Target, an HNH nuclease domain-containing protein: MPKTEEWLDCGPEFPGHQASSLGRIKNPKGKILTPRPHNGALRVDIGKRAVMVHDVILKTFSGNPPNLNYRVKHLNEDRTDNREENLMWAQRKASK

Starting antibody Fv: VH: QVQLVQSGAEVKKPGSSVKVSCKASGYTFSKYEYEWVRQAPGQGLEWMGIISLDYDDTDYNQRFKGRVTITADESTSTAYMELSSLRSEDTAVYYCARNDREYGTAFALWGQGTLVTVSS VL: DIVMTQTPLSLSVTPGQPASISCRSSQSLLIGGDDFSLHWYLQKPGQSPQLLIYEASNRFSGVPDRFSGSGSGTDFTLKISRVEAEDVGVYYCMQDVQWPSTFGQGTKLEIK

A model of the two together, with the target as the first chain:
């Protein structure tokens, strides 16, 4: 029930970065990154490599996925809405 | 009209420096990243570095070992690339490019290129 | 650095015939889920490069629908369903998943 924006350290995978419960990312200089669209979702660059915003947020607030078969699910199906409460790890659906 | 216009061709001696300008027009300069790519005669494209005005950051291809400096002047809407300790192998056309927020990080807008000739 | 390898390096095509250009990366270009950051550019003779395809499969504004991109992981393809005279030039793939961004060697397309 986070109505107030909460900031947590992203840990060693994203050194010096913080993630917020409202889906924002702050770099070591304290600047909030402006994400870029990528196929209907949002990306940023951290440590010279592209990452998806939803991955950073959910890893920071909920830890790593259980295994490589899990993907971030946006509960409201809006892939640009990266509030922590809107994200969960969900097992990838099998191809039919 | 939205464009990037680069400074004119230059002839340089080995050991000197060159500074190429890239003037933006038709849009808000400070909202974008500017990247530099060079092309030696008959060769492919080589990425040199980036300045992000929005992220307030720069980064360089380590192949250049600190010889490249990328800067920007917001008051004139101009990005610059300076290459020092020039060698004959630095003879190339130098391009500036802007990635585009609408098209992700692809280079949607390119300058016309600046030929830099380094001759001994 | 991620090495980008294009094949073929040269292609001579009769107008109206299809063309296909392959781009292979030394590492996966996946950035999350099923998203890949691979772009295609055309450099026409005497011109700056121009964007054709972004994010593997999306055509840039004004690019004819005879151009299409596909692929995943480390293997990507640019296809031209019917080559026209204005398609002459050098085609480059580029990754920007990891800095430094890197380009393929280029594929020169000529009309037969």
């Amino acid at each position: 029930m986070p109505k107030t924006e909460e900031w947590l350290d992203c840990g060693p995978e994203f050194p010096g970065h913080q993630a917020s419960s409202l889906g924002r990312i702050k770099n070591p200089k304290g600047k909030i990154l402006t994400p870029r669209p990528h196929n209907g979702a949002l990306r940023v660059d951290i440590g010279k490599r592209a990452v998806m915003v939803h991955d950073v947020i959910l890893k920071t607030f909920s830890g790593n996925p259980p295994n490589l078969n899990y993907r971030v699910k946006h509960l409201n199906e809006d892939r640009t809405d990266n509030r922590e409460e809107n994200l969960m790890w969900a097992q990838r659906k099998a191809s039919k | 009209q939205v464009q990037l216009v680069q400074s004119g061709a230059e002839v340089k001696k080995p050991g000197s420096s060159v500074k190429v300008s890239c003037k933006a027009s038709g849009y808000t300069f400070s909202k974008y990243e500017y990247e530099w790519v060079r092309q030696a005669p008959g060769q492919g494209l080589e990425w040199m570095g980036i300045i992000s005005l929005d992220y307030d950051d720069t980064d360089y291809n380590q192949r250049f070992k600190g010889r490249v400096t990328i800067t920007a002047d917001e008051s004139t809407s101009t990005a610059y690339m300076e290459l020092s300790s020039l060698r004959s192998e630095d003879t190339a056309v130098y391009y500036c490019a802007r990635n585009d927020r609408e098209y992700g990080t692809a280079f949607a807008l390119w300058g016309q290129g600046t030929l830099v000739t380094v001759s001994s | 650095d991620i090495v980008m390898t294009q094949t073929p390096l040269s292609l001579s095509v009769t107008p109206g015939q299809p063309a296909s250009i392959s781009c292979r990366s030394s590492q996966s270009l996946l950035i999350g889920g099923d998203d890949f950051s691979l772009h295609w550019y055309l450099q026409k003779p005497g011109q700056s490069p121009q964007l054709l395809i972004y994010e593997a499969s999306n055509r840039f504004s004004g690019v004819p629908d005879r151009f299409s991109g596909s692929g995943s992981g480390t293997d990507f393809t640019l296809k031209i369903s019917r080559v026209e005279a204005e398609d002459v030039g050098v085609y480059y793939c580029m990754q920007d998943v990891q800095w430094p961004s890197t380009f393929g060697q280029g594929t020169k397309l000529e009309i037969k």

The site is a basic surface of strands and loops. The starting binder meets the target's Arg36, Arg43 and Lys48 with acidic side chains, and rests against a less polar patch at His38, Ala50 and Met52.

Binder residues carry H: (heavy chain) or L: (light chain), and target residues have no prefix. Numbering is sequential along each chain. All structures and outcomes here are computed predictions, not laboratory measurements. Each trial modifies the baseline, the best design so far, and is compared with it.

## Trial 1: H:Thr105Gly

What is the predicted binding consequence of H:Thr105Gly?

Result: Decline, and a large one. In CDR-H3, the threonine lies against Arg36 and Arg43. Glycine has no side chain to offer them and may also loosen the loop. The variant cannot be placed reliably on the target, and the baseline stays.

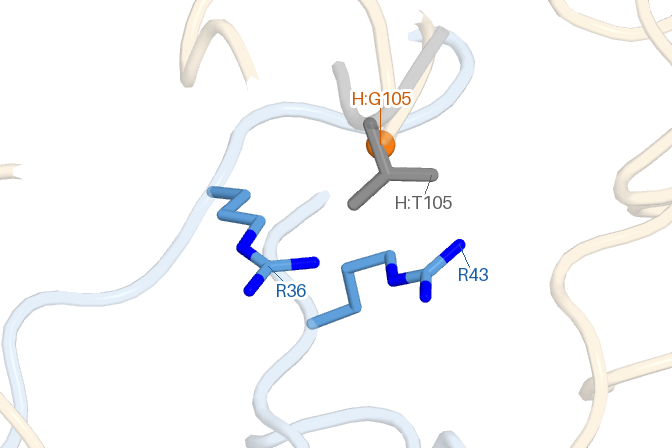
H:Thr105Gly near Arg36 and Arg43, with the old residue gray, the new one orange and target residues blue. Dashes in these pictures mark polar contacts in a single prediction; a bond that most other predictions lack is treated as absent in the text.

## Trial 2: H:Ser52Tyr

Is H:Ser52Tyr expected to let the binder engage the target more strongly?

Result: Yes, much more strongly in the prediction. This CDR-H2 serine has no steady target contact, whereas tyrosine lies against Asp45 and hydrogen-bonds to it. The longer reach probably outweighs losses elsewhere, including the hydrogen bond from L:Asp35 to Asn39. The mutation joins the baseline.

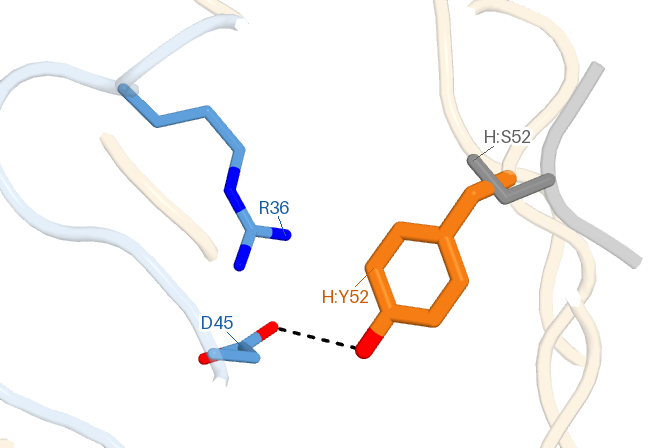
H:Ser52Tyr with target Arg36 and Asp45.

## Trial 3: L:Ser37Ala

Suppose I order L:Ser37Ala. Should I expect better or worse binding than the baseline?

Result: Far worse predicted binding, so serine stays. In CDR-L1, its hydroxyl hydrogen-bonds to Arg43. Alanine lacks that group and only grazes His38 and Arg43, suggesting that this small polar contact matters.

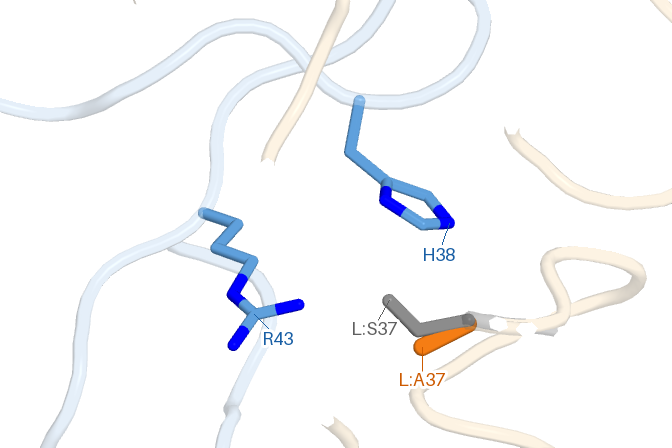
L:Ser37Ala with target His38 and Arg43.

## Trial 4: L:Trp99Arg

What would you expect L:Trp99Arg to do to binding strength, if anything?

Result: Probably nothing, and the baseline is unchanged. The CDR-L3 tryptophan rests on Asp45 and Lys48, with a backbone hydrogen bond to the latter. Arginine preserves the Lys48 contacts and forms a salt bridge with Asp45, while H:Tyr52 loses its packing there. These changes may cancel.

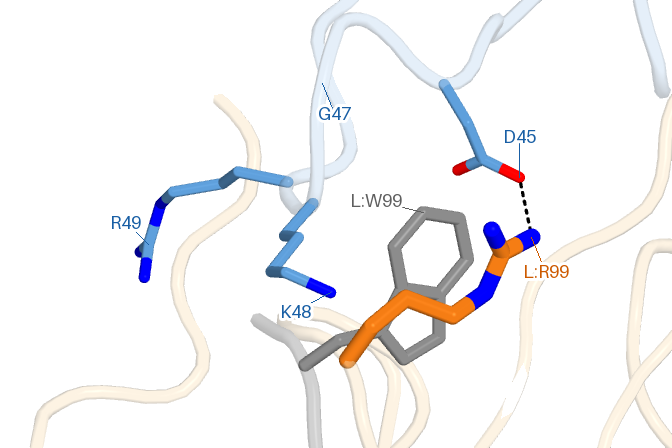
L:Trp99Arg with target Asp45, Lys48 and Arg49.

## Trial 5: L:Trp99Val

Does L:Trp99Val strengthen or weaken the modelled complex?

Result: It greatly weakens the predicted complex and is dropped. No dependable binding arrangement emerges. Short, branched valine probably cannot span Asp45 and Lys48 as tryptophan and arginine do.

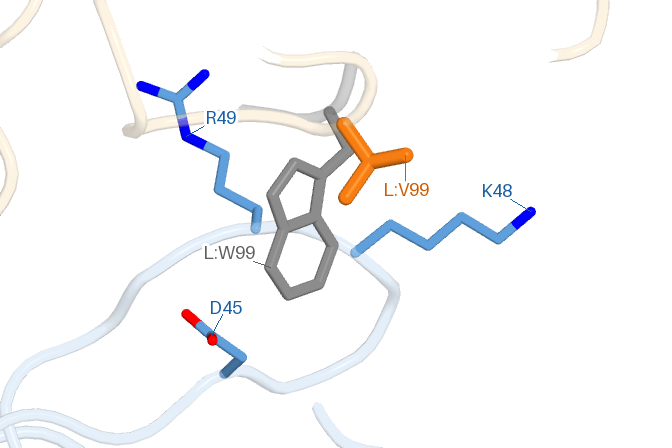
L:Trp99Val with target Asp45, Lys48 and Arg49.

## Trial 6: L:Ile31Thr and L:Phe36Ile

Briefly, what is the predicted binding consequence of L:Ile31Thr with L:Phe36Ile?

Result: A steep decline, so neither is kept. In the baseline's CDR-L1, L:Ile31 covers His38, Ala50, Val51 and Met52, while the backbone of L:Phe36 hydrogen-bonds to His38. The variant's placement is uncertain. Reduced hydrophobic contact or an altered loop shape could be responsible, but the mutations cannot be judged separately.

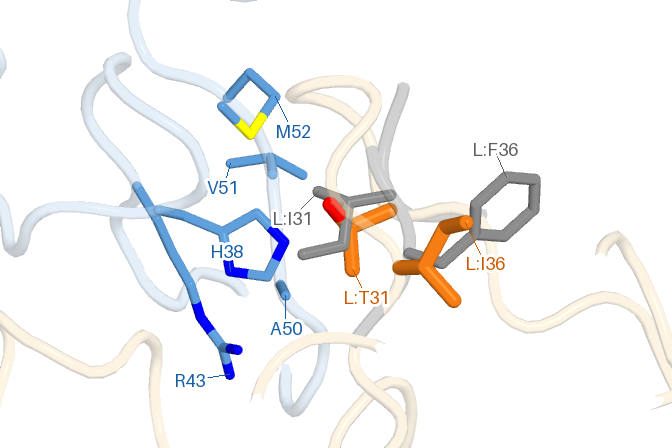
L:Ile31Thr and L:Phe36Ile laid onto the baseline pose, near target His38, Ala50 and Met52.

## Trial 7: L:Asp96Asn

Will L:Asp96Asn give stronger predicted engagement?

Result: No, predicted engagement is much weaker, and aspartate stays. This CDR-L3 residue holds Arg43 through a backbone hydrogen bond and a salt bridge. Asparagine retains only the backbone bond, apparently giving up the charge with nothing at that position to compensate. The salt bridge from L:Asp34 to Arg71 also disappears.

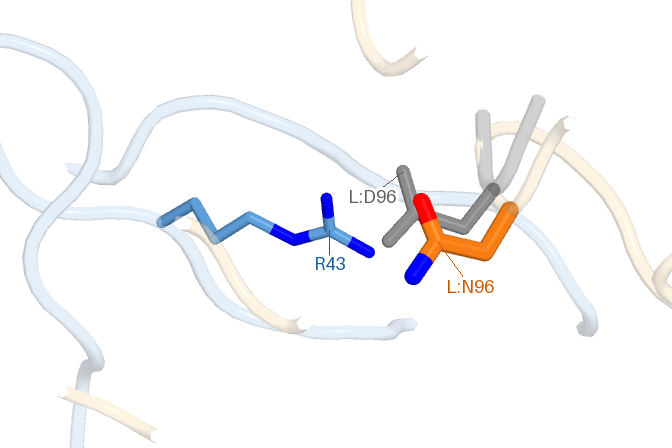
L:Asp96Asn with target Arg43.

## Trial 8: H:Thr105Asp

I'm considering ordering H:Thr105Asp. Is it likely to bind better or worse than the baseline?

Result: Worse, with a sharp drop in predicted binding, so it is set aside. The baseline threonine touches Arg36 and Arg43 and hydrogen-bonds to Arg43. An acid looks attractive between arginines, yet this variant finds no convincing pose. Threonine's shape may matter more here than charge pairing.

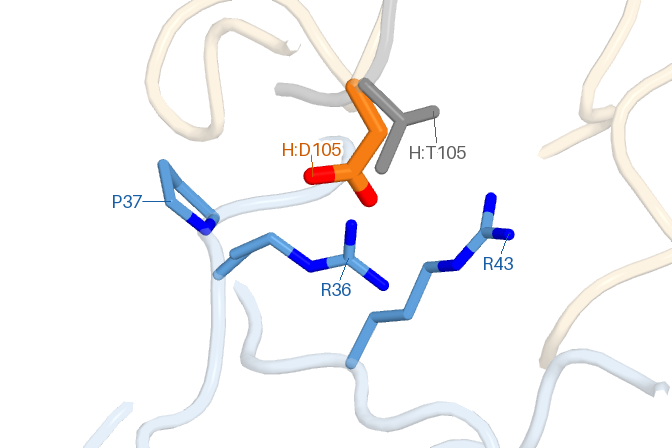
H:Thr105Asp laid onto the baseline pose, near target Arg36, Pro37 and Arg43.

## Trial 9: L:Ile31Glu and L:Trp99Lys

What would you expect L:Ile31Glu and L:Trp99Lys together to do to binding?

Result: Probably weaken it greatly, so the baseline stands. Glutamate puts a charge where isoleucine covers Ala50, Val51 and Met52, and lysine replaces the broad ring lying on Asp45 and Lys48. Either could be costly, and the modelled complex is too uncertain to show new contacts.

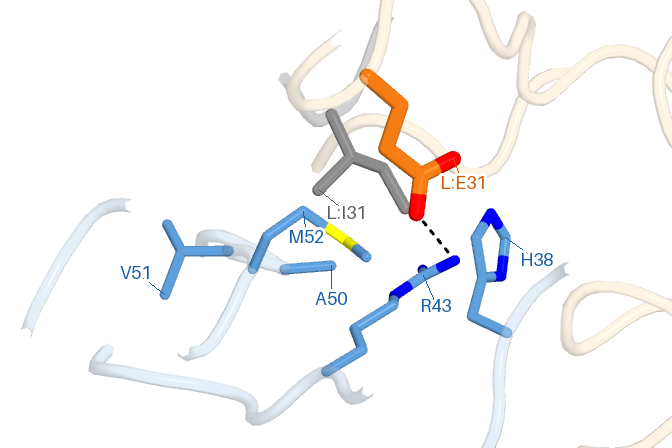
L:Ile31Glu with target His38, Ala50, Val51 and Met52.

## Trial 10: H:Tyr55Ile and L:Gly32Ser

Does combining H:Tyr55Ile with L:Gly32Ser strengthen or weaken the complex?

Result: It is predicted to strengthen it, and both enter the baseline. In CDR-H2, isoleucine sits against Lys31 and Leu33 as tyrosine does, and neighbouring H:Asp54 gains a hydrogen bond to the Thr34 backbone. In CDR-L1, glycine only brushes Met52 and Asp55, whereas serine hydrogen-bonds to Asp55. The new bonds may help, though neither mutation can be credited alone.

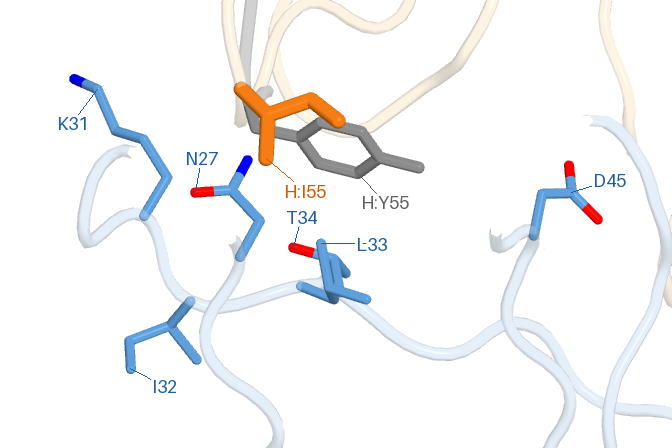
H:Tyr55Ile with target Lys31, Leu33 and Thr34.

## Trial 11: H:Tyr32Leu

What is the predicted binding consequence of H:Tyr32Leu?

Result: Improvement. Leucine is carried forward. Neither residue at this CDR-H1 position touches the target consistently, so the contacts do not explain the gain.

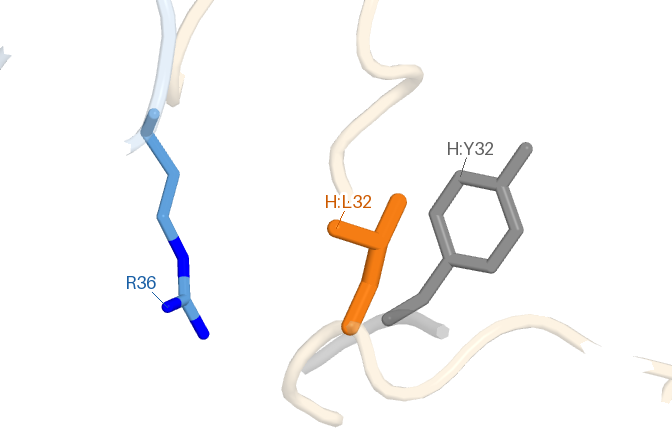
H:Tyr32Leu with target Arg36.

## Trial 12: L:Asp96Tyr

Will L:Asp96Tyr let the binder engage more strongly?

Result: No, it is predicted to bind about as strongly, and the baseline keeps aspartate. Tyrosine loses the salt bridge to Arg43 but retains the backbone hydrogen bond and lies against the arginine. That packing may supply the compensation that asparagine lacks.

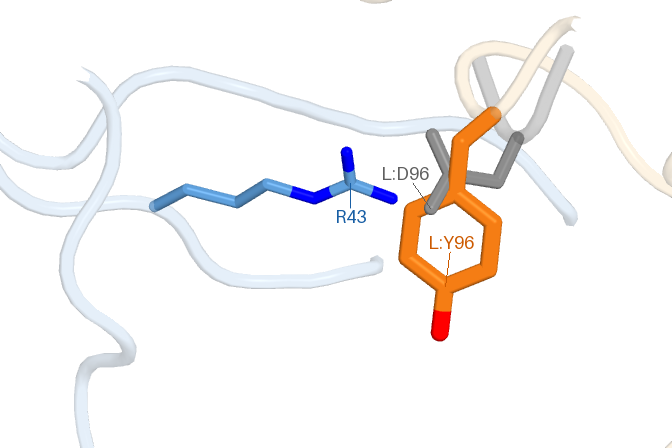
L:Asp96Tyr with target Arg43.

## Trial 13: H:Gly104Glu and L:Ser37Met

If I order H:Gly104Glu with L:Ser37Met, should I expect better or worse binding?

Result: Much worse in the prediction, and neither is retained. The CDR-H3 glycine only skims Pro37, while glutamate forms salt bridges with Arg36 and Arg43. Methionine presses against His38 and Arg43. However, the serine's hydrogen bond to Arg43 is gone, and H:Thr105 loses its hold on both arginines. The larger side chains may displace contacts worth more than those they add, though their separate effects are unknown.

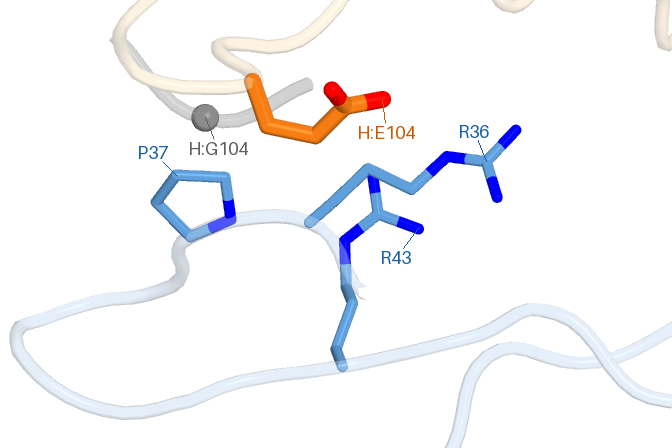
H:Gly104Glu with target Arg36, Pro37 and Arg43.

## Trial 14: H:Asp54Ile and L:Ile31Arg

What effect, if any, would you expect from H:Asp54Ile with L:Ile31Arg?

Result: Probably far weaker binding, so the baseline stays. In CDR-H2, H:Asp54 hydrogen-bonds to Thr34 and pairs with Arg36, which an isoleucine side chain cannot do. L:Arg31 brings positive charge to a largely nonpolar patch on a basic surface. Both are plausible causes, but the variant has no trustworthy pose to inspect.

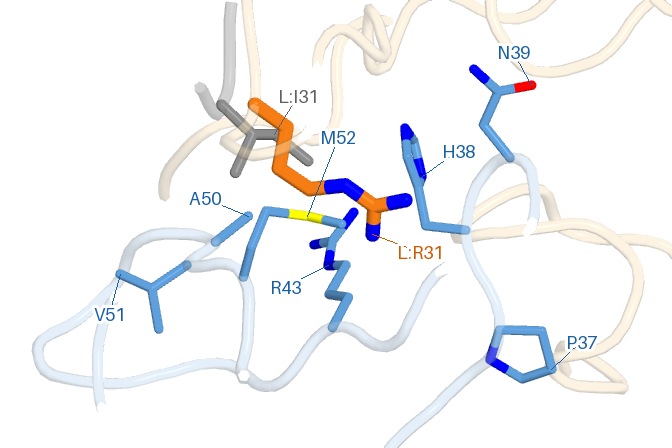
L:Ile31Arg laid onto the baseline pose, near target His38, Arg43, Ala50 and Met52.

## Trial 15: L:Asp96Phe

Does L:Asp96Phe strengthen or weaken the complex?

Result: It weakens the modelled complex and is not kept. Phenylalanine preserves the backbone hydrogen bond to Arg43, but shows neither aspartate's salt bridge nor tyrosine's packing. An aromatic ring alone seems insufficient to replace the charge.

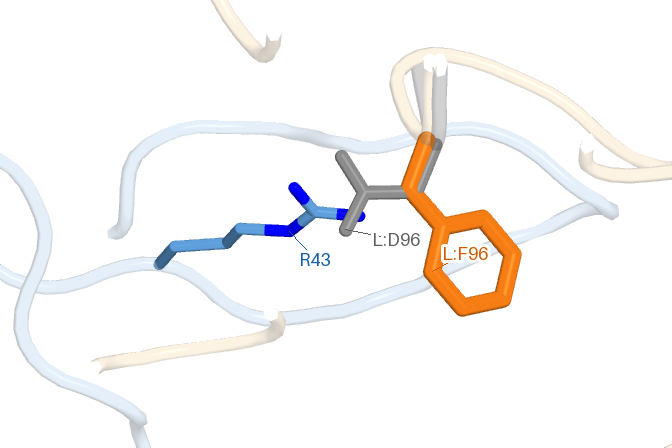
L:Asp96Phe with target Arg43.

## Which design ranks highest?

The best design carries H:Tyr32Leu, H:Ser52Tyr, H:Tyr55Ile and L:Gly32Ser. Its interface is confidently modelled, and its predicted binding is far better than that of the start.

Final sequence: VH: QVQLVQSGAEVKKPGSSVKVSCKASGYTFSKLEYEWVRQAPGQGLEWMGIIYLDIDDTDYNQRFKGRVTITADESTSTAYMELSSLRSEDTAVYYCARNDREYGTAFALWGQGTLVTVSS VL: DIVMTQTPLSLSVTPGQPASISCRSSQSLLISGDDFSLHWYLQKPGQSPQLLIYEASNRFSGVPDRFSGSGSGTDFTLKISRVEAEDVGVYYCMQDVQWPSTFGQGTKLEIK

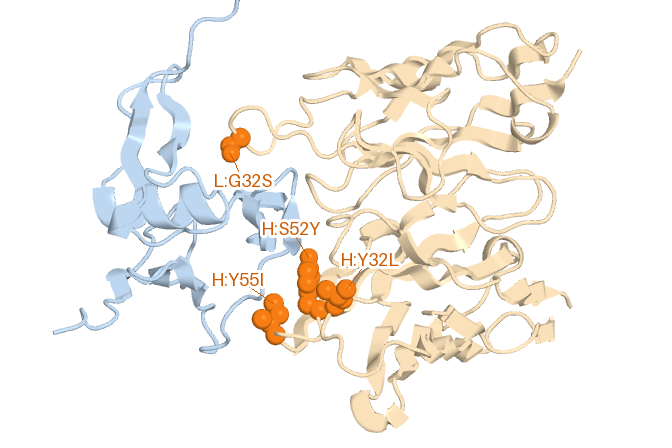
The final complex, with the target pale blue, the binder pale orange and side chains that differ from the start as orange spheres.

## What does this target want from a binder?

The predictions favor compact polar residues around Arg43: threonine at H:105, serine at L:37 and aspartate at L:96, although tyrosine also serves at L:96. Acids at H:33, H:54, H:56, H:59, L:34 and L:35 complement the other basic residues.

Near Asp45, they favor reach, with tyrosine at H:52 and tryptophan or arginine at L:99. Hydrophobic L:Ile31 suits the patch around Ala50 and Met52, though its replacements are tested only alongside other mutations. H:Ile55 and L:Ser32 are favored as a pair, and H:Leu32 without an evident contact.

The predictions argue against glycine or aspartate at H:105, alanine at L:37, valine at L:99, and asparagine or phenylalanine at L:96. Even on this basic surface, they discourage adding salt bridges at the expense of the existing fit around Arg36 and Arg43.